The target is an Immunity protein 30 domain-containing protein, possibly a single domain of it. Its site is an acidic surface where a loop carrying two tyrosines lies beside helices and a second loop.

Target sequence: MITFRKLIGDINKNQESDQQSPLEVWFESVLDVPIDSLAVEDLCRAIRQKVCIEQLMPRVLAVLTEDPLAGEYYDGELIASLSTLGNGDLKNSKDVFFEIKKIINKIDTSDLDSELKSDVLKISK

Starting nanobody (VHH) sequence: QLQLVESGGGLVQAGGSMRLSCAASRNIIHIAVGWHRQAPGKQRELVAKIYREKTDYADSVKGRFTISRDNTKNTVYLQMNSLKVEDTAVYYCAAVNRPTLGFYWGQGTQVTVSS

Predicted structure:
Amino acid sequence: MITFRKLIGDINKNQESDQQSPLEVWFESVLDVPIDSLAVEDLCRAIRQKVCIEQLMPRVLAVLTEDPLAGEYYDGELIASLSTLGNGDLKNSKDVFFEIKKIINKIDTSDLDSELKSDVLKISK
Amino acid sequence: QLQLVESGGGLVQAGGSMRLSCAASRNIIHIAVGWHRQAPGKQRELVAKIYREKTDYADSVKGRFTISRDNTKNTVYLQMNSLKVEDTAVYYCAAVNRPTLGFYWGQGTQVTVSS
């Protein structure tokens, strides 16, 4: 089972901070979750933080295959997260991302809000 | 710009029930909408959230509060049963602001639970 802990290792050797940032608290909460079982909210956040993108892409594909407009807080949230990635982030994920694009390109955008349409267009380019 | 208007608050005895309504100025079918509350001197806290068919509740209200919505009226409801004095707060409706992942907020409605 692949986890963030296995991929990154233990990086919290010393905690000088009296308090962890909300991001650090979140990351600790998902360190041992199998990546192929990440909930949509955690998947979206991991993508926005650009953590282990190559290993996230198969999970993204699986989620989008079941629900192309997957999200926790709004329709298309996973797509919106993907739209923040650049070419460098995806260089080792081209084959999987090609399959993701196929799913996204089949979405009927006529009933989508303008922000989601923009996100779809960014990915399709 | 999304406007949210809460109604239904007021004074109620402990053990009683109350229903809050939140009317949205436009379609909210594609976004999460929820209720937050803020007691005097406390931080605002999530009480309930609805997104599609999924609902989430704070532990302190599970089994007592029910969030629901009527998408044809662009309205979200919070049914509050078995009210306790500690439920006294200003209740705010919130809808996700997609570009910033923040919230559009209503002005709030006071709920006061008397013993």
């Amino acid at each position: 089972m692949i986890t963030f802990r296995k991929l990154i290792g233990d990086i919290n050797k010393n905690q000088e901070s009296d308090q962890q940032s909300p991001l650090e608290v979140w990351f600790e909460s998902v360190l041992d979750v199998p990546i192929d079982s990440l909930a949509v909210e955690d998947l979206c956040r991991a993508i926005r933080q650009k953590v282990c993108i190559e290993q996230l892409m198969p999970r993204v594909l699986a989620v989008l295959t079941e629900d192309p407009l997957a999200g926790e807080y709004y329709d298309g949230e996973l797509i919106a997260s993907l739209s923040t990635l650049g070419n460098g982030d995806l260089k080792n994920s081209k084959d999987v991302f090609f399959e993701i694009k196929k799913i996204i390109n089949k979405i009927d955008t006529s009933d989508l809000d303008s922000e989601l349409k923009s996100d779809v267009l960014k990915i399709s380019k | 710009q999304l406007q949210l208007v809460e109604s239904g608050g007021g004074l109620v005895q402990a053990g009683g029930s109350m229903r809050l309504s939140c009317a949205a100025s436009r379609n909210i079918i594609h976004i999460a909408v929820g209720w937050h509350r803020q007691a005097p001197g406390k931080q605002r806290e999530l009480v309930a959230k609805i997104y599609r068919e999924k609902t989430d509740y704070a532990d302190s209200v599970k089994g007592r509060f029910t969030i629901s919505r009527d998408n044809t009226k662009n309205t979200v409801y919070l049914q509050m049963n078995s009210l306790k004095v500690e439920d006294t707060a200003v209740y705010y409706c919130a809808a996700v602001n997609r570009p910033t992942l923040g919230f559009y907020w209503g002005q709030g409605t006071q709920v006061t639970v008397s013993s």

All structures and binding effects described here are predictions, and none has been measured. Residues are numbered sequentially along each chain, not by an antibody scheme. Swapped residues always belong to the binder, and their contact partners to the target.

At the start, binder His30 and Ala32 in CDR1 pair backbone to backbone with the target's 67–75 loop. CDR2 meets that loop's acids, while CDR3 covers its tyrosines and reaches the target's helical Glu115 and Asp119.

Round 1 tries Ile29Arg/His30Arg/Ala32Asp/Arg98Lys. Ile29 has no steady partner, His30 and Ala32 hydrogen-bond to Asp75 and Tyr73 respectively, and Arg98 forms a salt bridge with Asp119. The variant ranks far worse and has no reliable pose. An aspartate pressed against an acidic loop is one plausible cause among the four swaps.

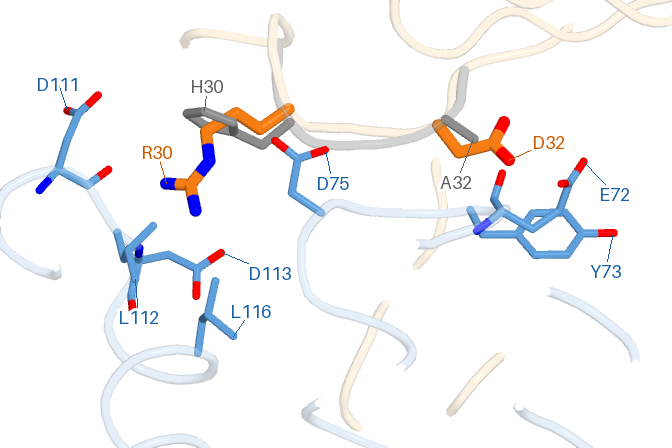
His30Arg/Ala32Asp overlaid on the earlier pose near target Tyr73 and Asp75, with old side chains gray, new ones orange and target residues blue. The close-ups each come from a single predicted structure, whose polar contacts are dashed; some don't hold up in repeat predictions, and the text doesn't count them.

Round 2 makes Ile31Leu/Lys49Arg. Ile31 rests on Tyr74, and Lys49 in CDR2 pairs with Glu72 while lying against Tyr73. The ranking is essentially unchanged, so the starting sequence remains the working design. Arg49 repeats the lysine's contacts and Leu31 only grazes the tyrosines, consistent with conservative chemistry.

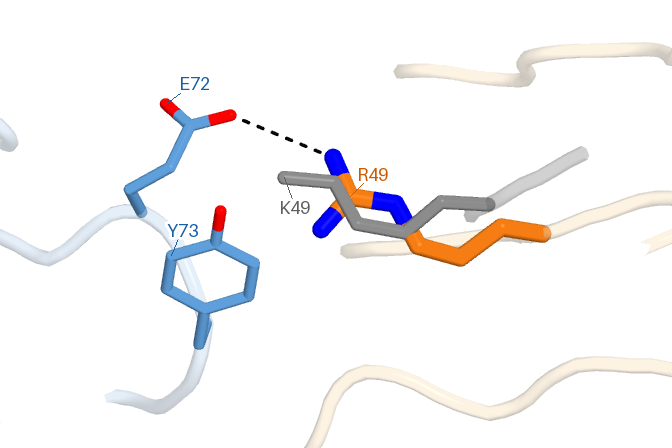
Lys49Arg beside target Glu72 and Tyr73.

Round 3 tests Tyr51Arg/Pro99Arg. Tyr51 in CDR2 lies along Gly71 to Tyr74 and hydrogen-bonds to Tyr74 and Asp75, while Pro99 in CDR3 contacts Glu115. The result is a poorer predicted binder. Arg51 gains a salt bridge to Asp75 but leaves Glu72 and Tyr73, and Arg99 hardly reaches Glu115. Added charge may not repay the loss of ring packing.

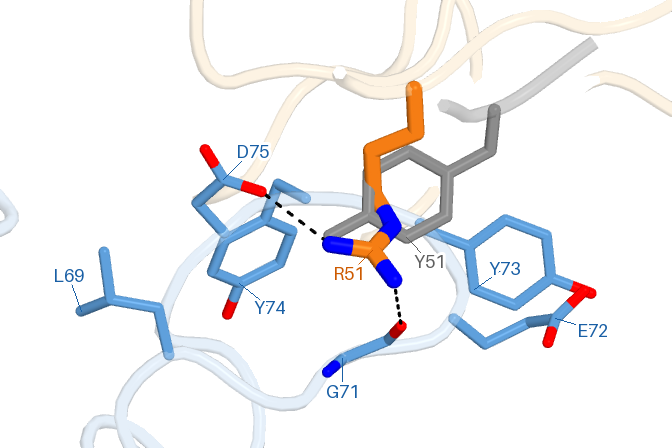
Tyr51Arg against target Gly71 to Asp75.

Round 4 introduces Ile29Arg/Asn97Gln, at CDR1 and CDR3 positions without steady contacts. This ranks better and becomes the working design. Arg29 forms a salt bridge with Asp111, Gln97 stays unengaged, and elsewhere binder Lys54 pairs with Glu72. Reaching an unused acid is the likelier explanation, though neither swap is tested alone.

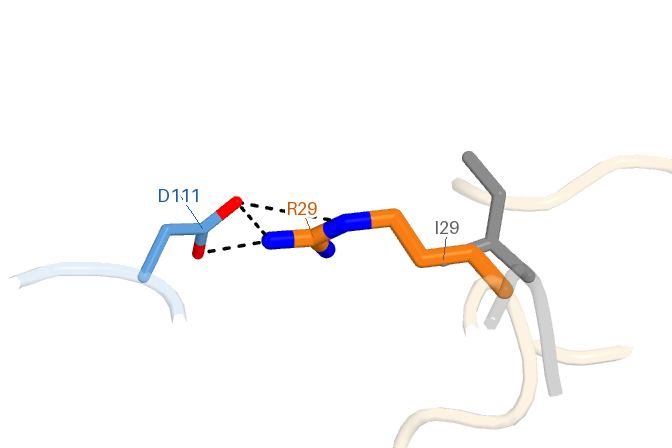
Ile29Arg near target Asp111.

Round 5 applies Tyr51Phe/Pro99Lys. Tyr51 still hydrogen-bonds to the central loop, whereas Pro99 now only brushes Tyr74. A better predicted binder emerges, and both swaps carry forward. Phe51 keeps most of the packing without the hydrogen bonds. Lys99 bonds to Tyr74 through its backbone and pairs with Asp119, which may outweigh that loss.

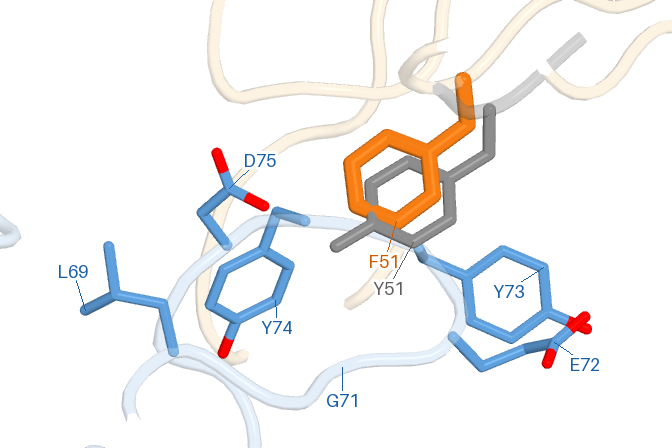
Tyr51Phe along target Gly71 to Asp75.

Round 6 examines Arg98Tyr/Phe103Tyr in CDR3. Arg98 now pairs with Asp113 and Glu115 and lies against Tyr74 and Leu116, while Phe103 has no lasting contact. The variant ranks about level and is not kept. Tyr98 nestles among Tyr74, Ala80, Glu115 and Leu116 and hydrogen-bonds to Asp119, apparently an even trade for the salt bridges. Tyr103 finds no partner.

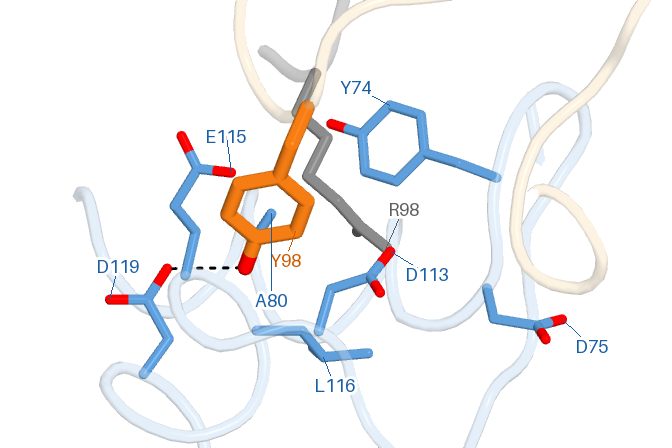
Arg98Tyr among target Tyr74, Ala80, Glu115, Leu116 and Asp119.

Round 7 brings His30Asn/Phe51Trp. His30 bonds to Asp75 and the Asp111 backbone, and Phe51 covers Glu72 to Asp75. Predicted binding is far poorer. Asn30 keeps the backbone pairing with Asp75 but loses the other hydrogen bonds, while Trp51 still covers the loop. The lost bonds or the larger ring could contribute, but the contacts hardly explain so large a drop.

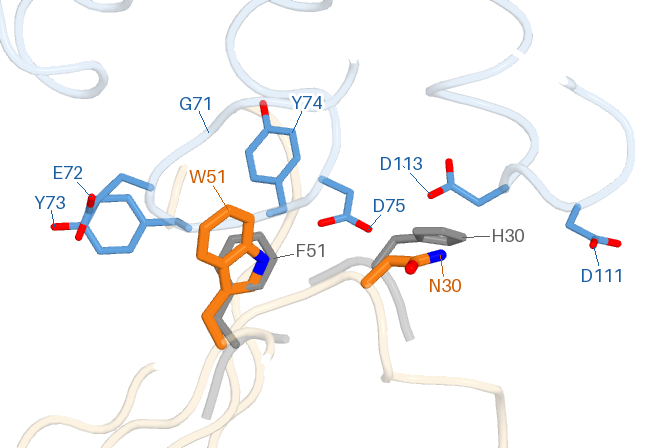
His30Asn/Phe51Trp near target Gly71 to Asp75 and Asp111.

Round 8 combines Arg29Ile/Ala32Ser/Phe51Tyr/Lys99Pro. Beforehand, Arg29 skims Asp111, Ala32 pairs with Tyr73, Phe51 covers the loop and Lys99 holds Asp119. The combination ranks worse. Ser32 keeps the alanine's contacts and Tyr51 regains its hydrogen bonds, but Ile29 and Pro99 make little or no contact. Removing two positive charges probably accounts for the decline.

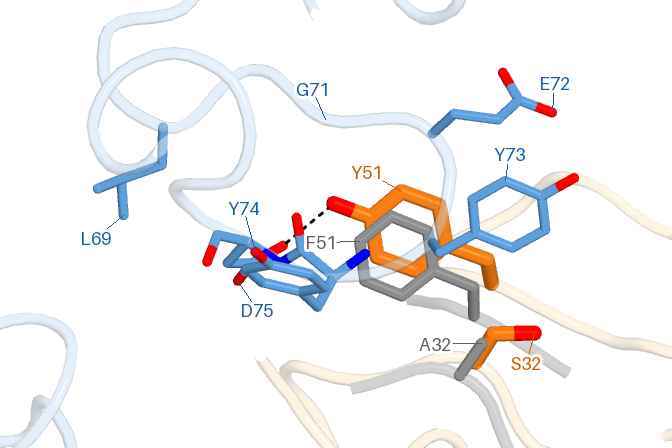
Ala32Ser/Phe51Tyr beside target Tyr73, Tyr74 and Asp75.

Round 9 tries Ala32Val/Lys49Met. Ala32 sits directly against Tyr73, and Lys49 by now touches Glu72 and Tyr73 only lightly. This is a far poorer predicted binder, with no dependable placement. A branched side chain may crowd the backbone pairing at position 32, although the lost charge could also matter.

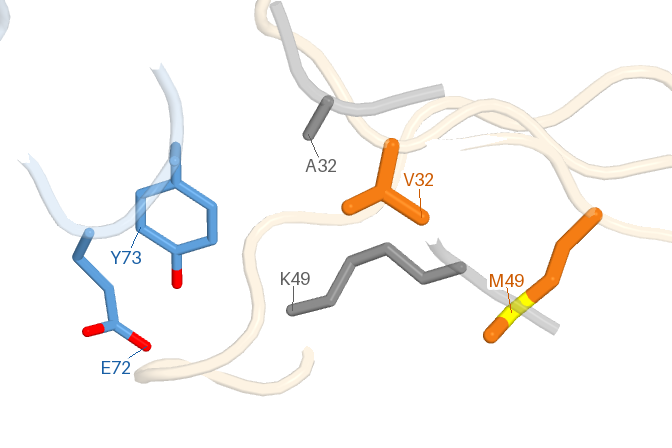
Ala32Val/Lys49Met near target Glu72 and Tyr73.

Round 10 makes Arg52Lys/Leu101His. Arg52 in CDR2 bridges Asp67 and Asp75 and bonds to the Leu69 backbone, while Leu101 in CDR3 touches both tyrosines. The pair ranks worse. Lys52 retains both salt bridges but not the backbone bond, and His101 contacts only Tyr74. Charge alone may not replace arginine's several hydrogen-bond donors, and the reduced packing may add to the cost.

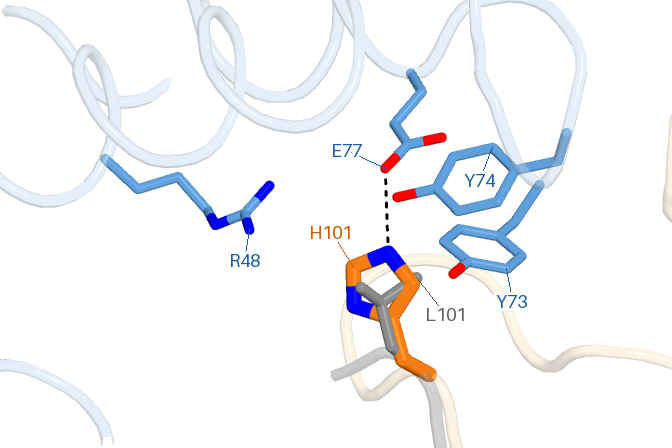
Leu101His beside target Tyr73 and Tyr74.

Round 11 tests His30Ala/Arg98Val. His30 links Asp75 with Asp111, and Arg98 spans Tyr74, Asp113 and Glu115. The design ranks far worse and cannot be placed with confidence. Short nonpolar side chains presumably fail to connect the two parts of the site.

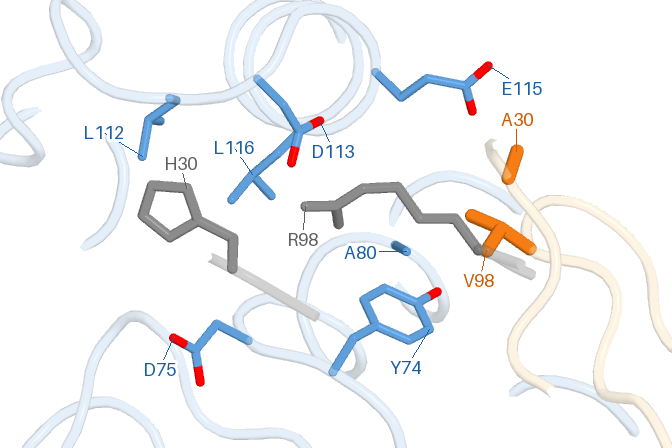
His30Ala/Arg98Val near target Tyr74, Asp75, Asp113 and Glu115.

Round 12 puts His30Leu/Arg98Trp at the same positions, starting from the same contacts. Again the predicted binder is far poorer and its pose uncertain. Hydrophobic bulk seems no substitute for the polar bonds.

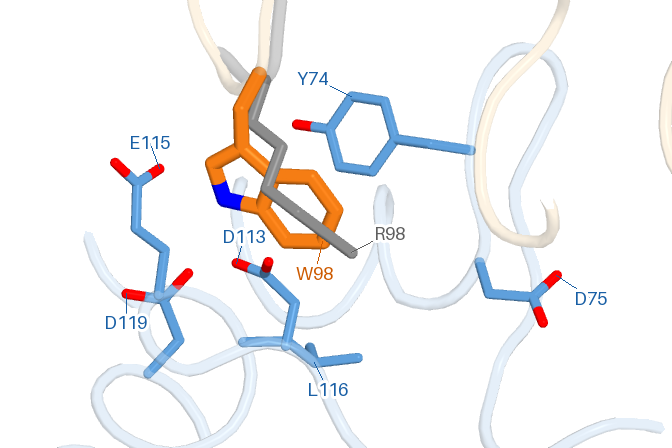
Arg98Trp near target Tyr74, Glu115 and Asp119.

Round 13 combines Ile31Arg/Ala32Gly/Phe51Tyr/Arg98Tyr. Ile31 and Ala32 rest on Tyr74 and Tyr73 respectively, Phe51 covers the loop, and Arg98 pairs with Asp113 and Glu115. The set ranks better and becomes the working design. Arg31 takes over Asp113, Gly32 keeps the backbone bond, Tyr51 restores its hydrogen bonds, and Tyr98 fits against the helices and bonds to Asp119. Since Tyr98 brings no net gain in round 6, it may help only when another residue serves Asp113, but no swap is isolated.

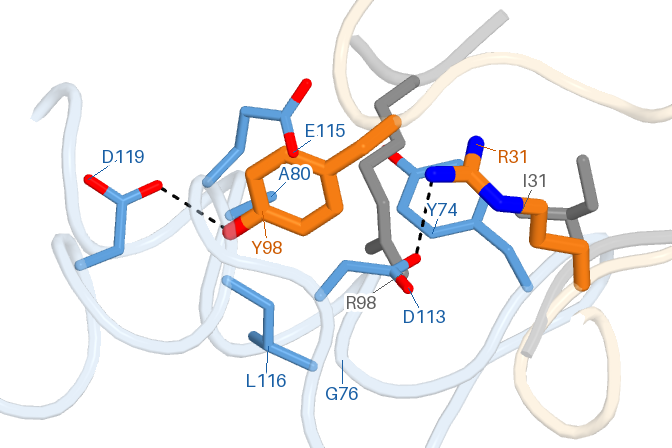
Ile31Arg/Arg98Tyr among target Tyr74, Ala80, Asp113 and Asp119.

Round 14 applies Tyr51Lys/Arg52Lys. Tyr51 lies along Gly71 to Asp75, and Arg52 holds Asp67, Leu69 and Asp75. The outcome is a poorer predicted binder. Lys51 follows the loop and pairs with Asp75, but Lys52 scarcely reaches either aspartate. The loss of the ring and of the arginine's network probably outweighs the new salt bridge.

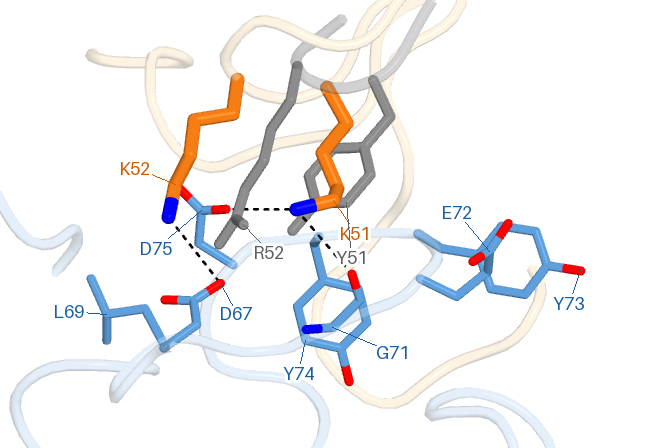
Tyr51Lys/Arg52Lys beside target Asp67, Leu69 and Gly71 to Asp75.

Round 15 introduces His30Arg/Tyr51Asp, replacing two residues that both hydrogen-bond to Asp75. It ranks far worse, and no trustworthy pose emerges. Asp51 would likely be repelled by target Glu72 and Asp75, and arginine may not fit the histidine's space.

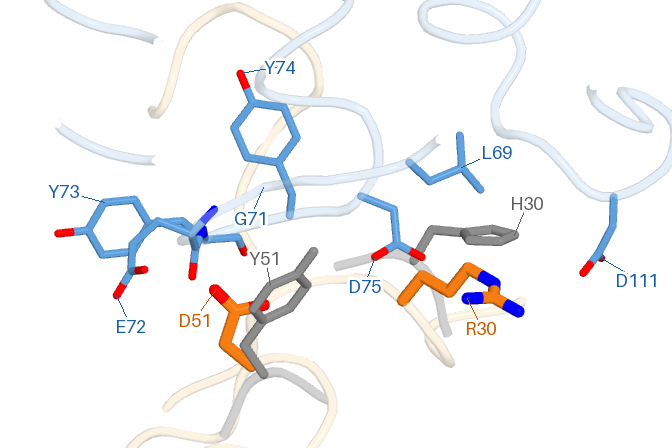
His30Arg/Tyr51Asp overlaid on the earlier pose near target Glu72, Asp75 and Asp111.

Round 16 tries His30Asn/Lys49Trp/Tyr51Lys/Val96Tyr. His30 bonds to Asp75 and Asp111, Lys49 grazes Tyr73, Tyr51 covers the loop, and Val96 in CDR3 touches Tyr74. This variant ranks worse. Asn30 keeps Asp75 but trades Asp111 for the Asp113 backbone, Lys51 pairs with Asp75, and both new rings lean on Tyr73. The extra packing apparently does not offset the changes at positions 30 and 51.

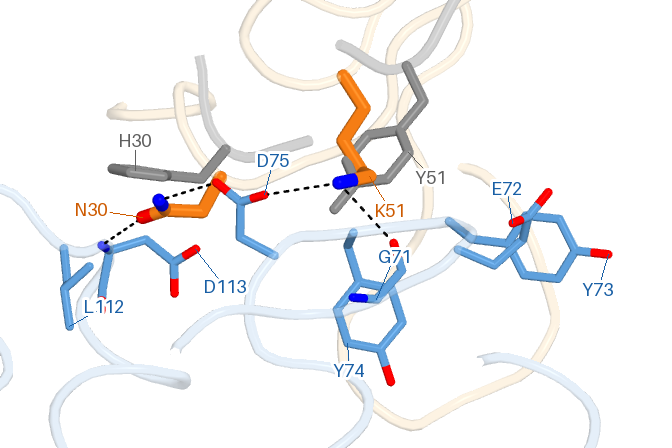
His30Asn/Tyr51Lys near target Gly71 to Asp75, Leu112 and Asp113.

The best design overall comes from round 13. It carries Ile29Arg/Ile31Arg/Ala32Gly/Asn97Gln/Arg98Tyr/Pro99Lys, ranks far better than the start and has a confidently predicted interface.

Final sequence: QLQLVESGGGLVQAGGSMRLSCAASRNIRHRGVGWHRQAPGKQRELVAKIYREKTDYADSVKGRFTISRDNTKNTVYLQMNSLKVEDTAVYYCAAVQYKTLGFYWGQGTQVTVSS

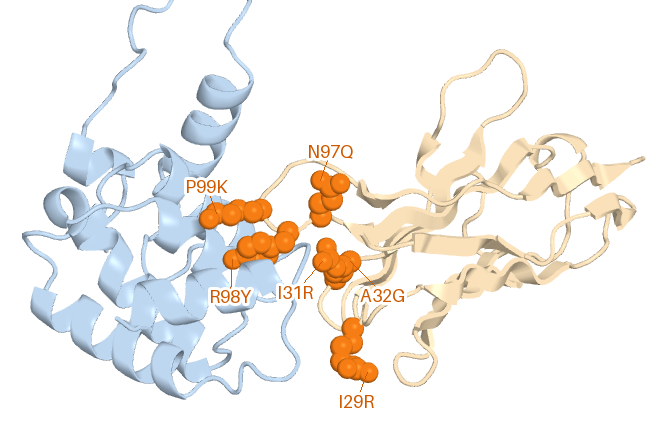
The final complex, with the target pale blue, the binder pale orange and side chains that differ from the start as orange spheres.

The predictions favor a binder that pairs its backbone with target Tyr73 and Asp75, using glycine or alanine at position 32 and histidine at 30. They favor tyrosine or phenylalanine at 51 to cover that loop, and arginine at 52 to engage its aspartates and backbone. Binder position 98 accepts arginine or tyrosine between target Tyr74 and the helices. Around this core, the preferred design places positive side chains at 29, 31 and 99, facing target Asp111, Asp113 and Asp119 respectively.

The predictions disfavor replacing His30, putting a charge at 51, placing valine or aspartate at 32, and exchanging Arg52 for lysine, although each lesson rests on swaps made in combination. On this acidic target, added positive charge appears most useful at the rim, where it leaves the core packing and hydrogen bonds intact.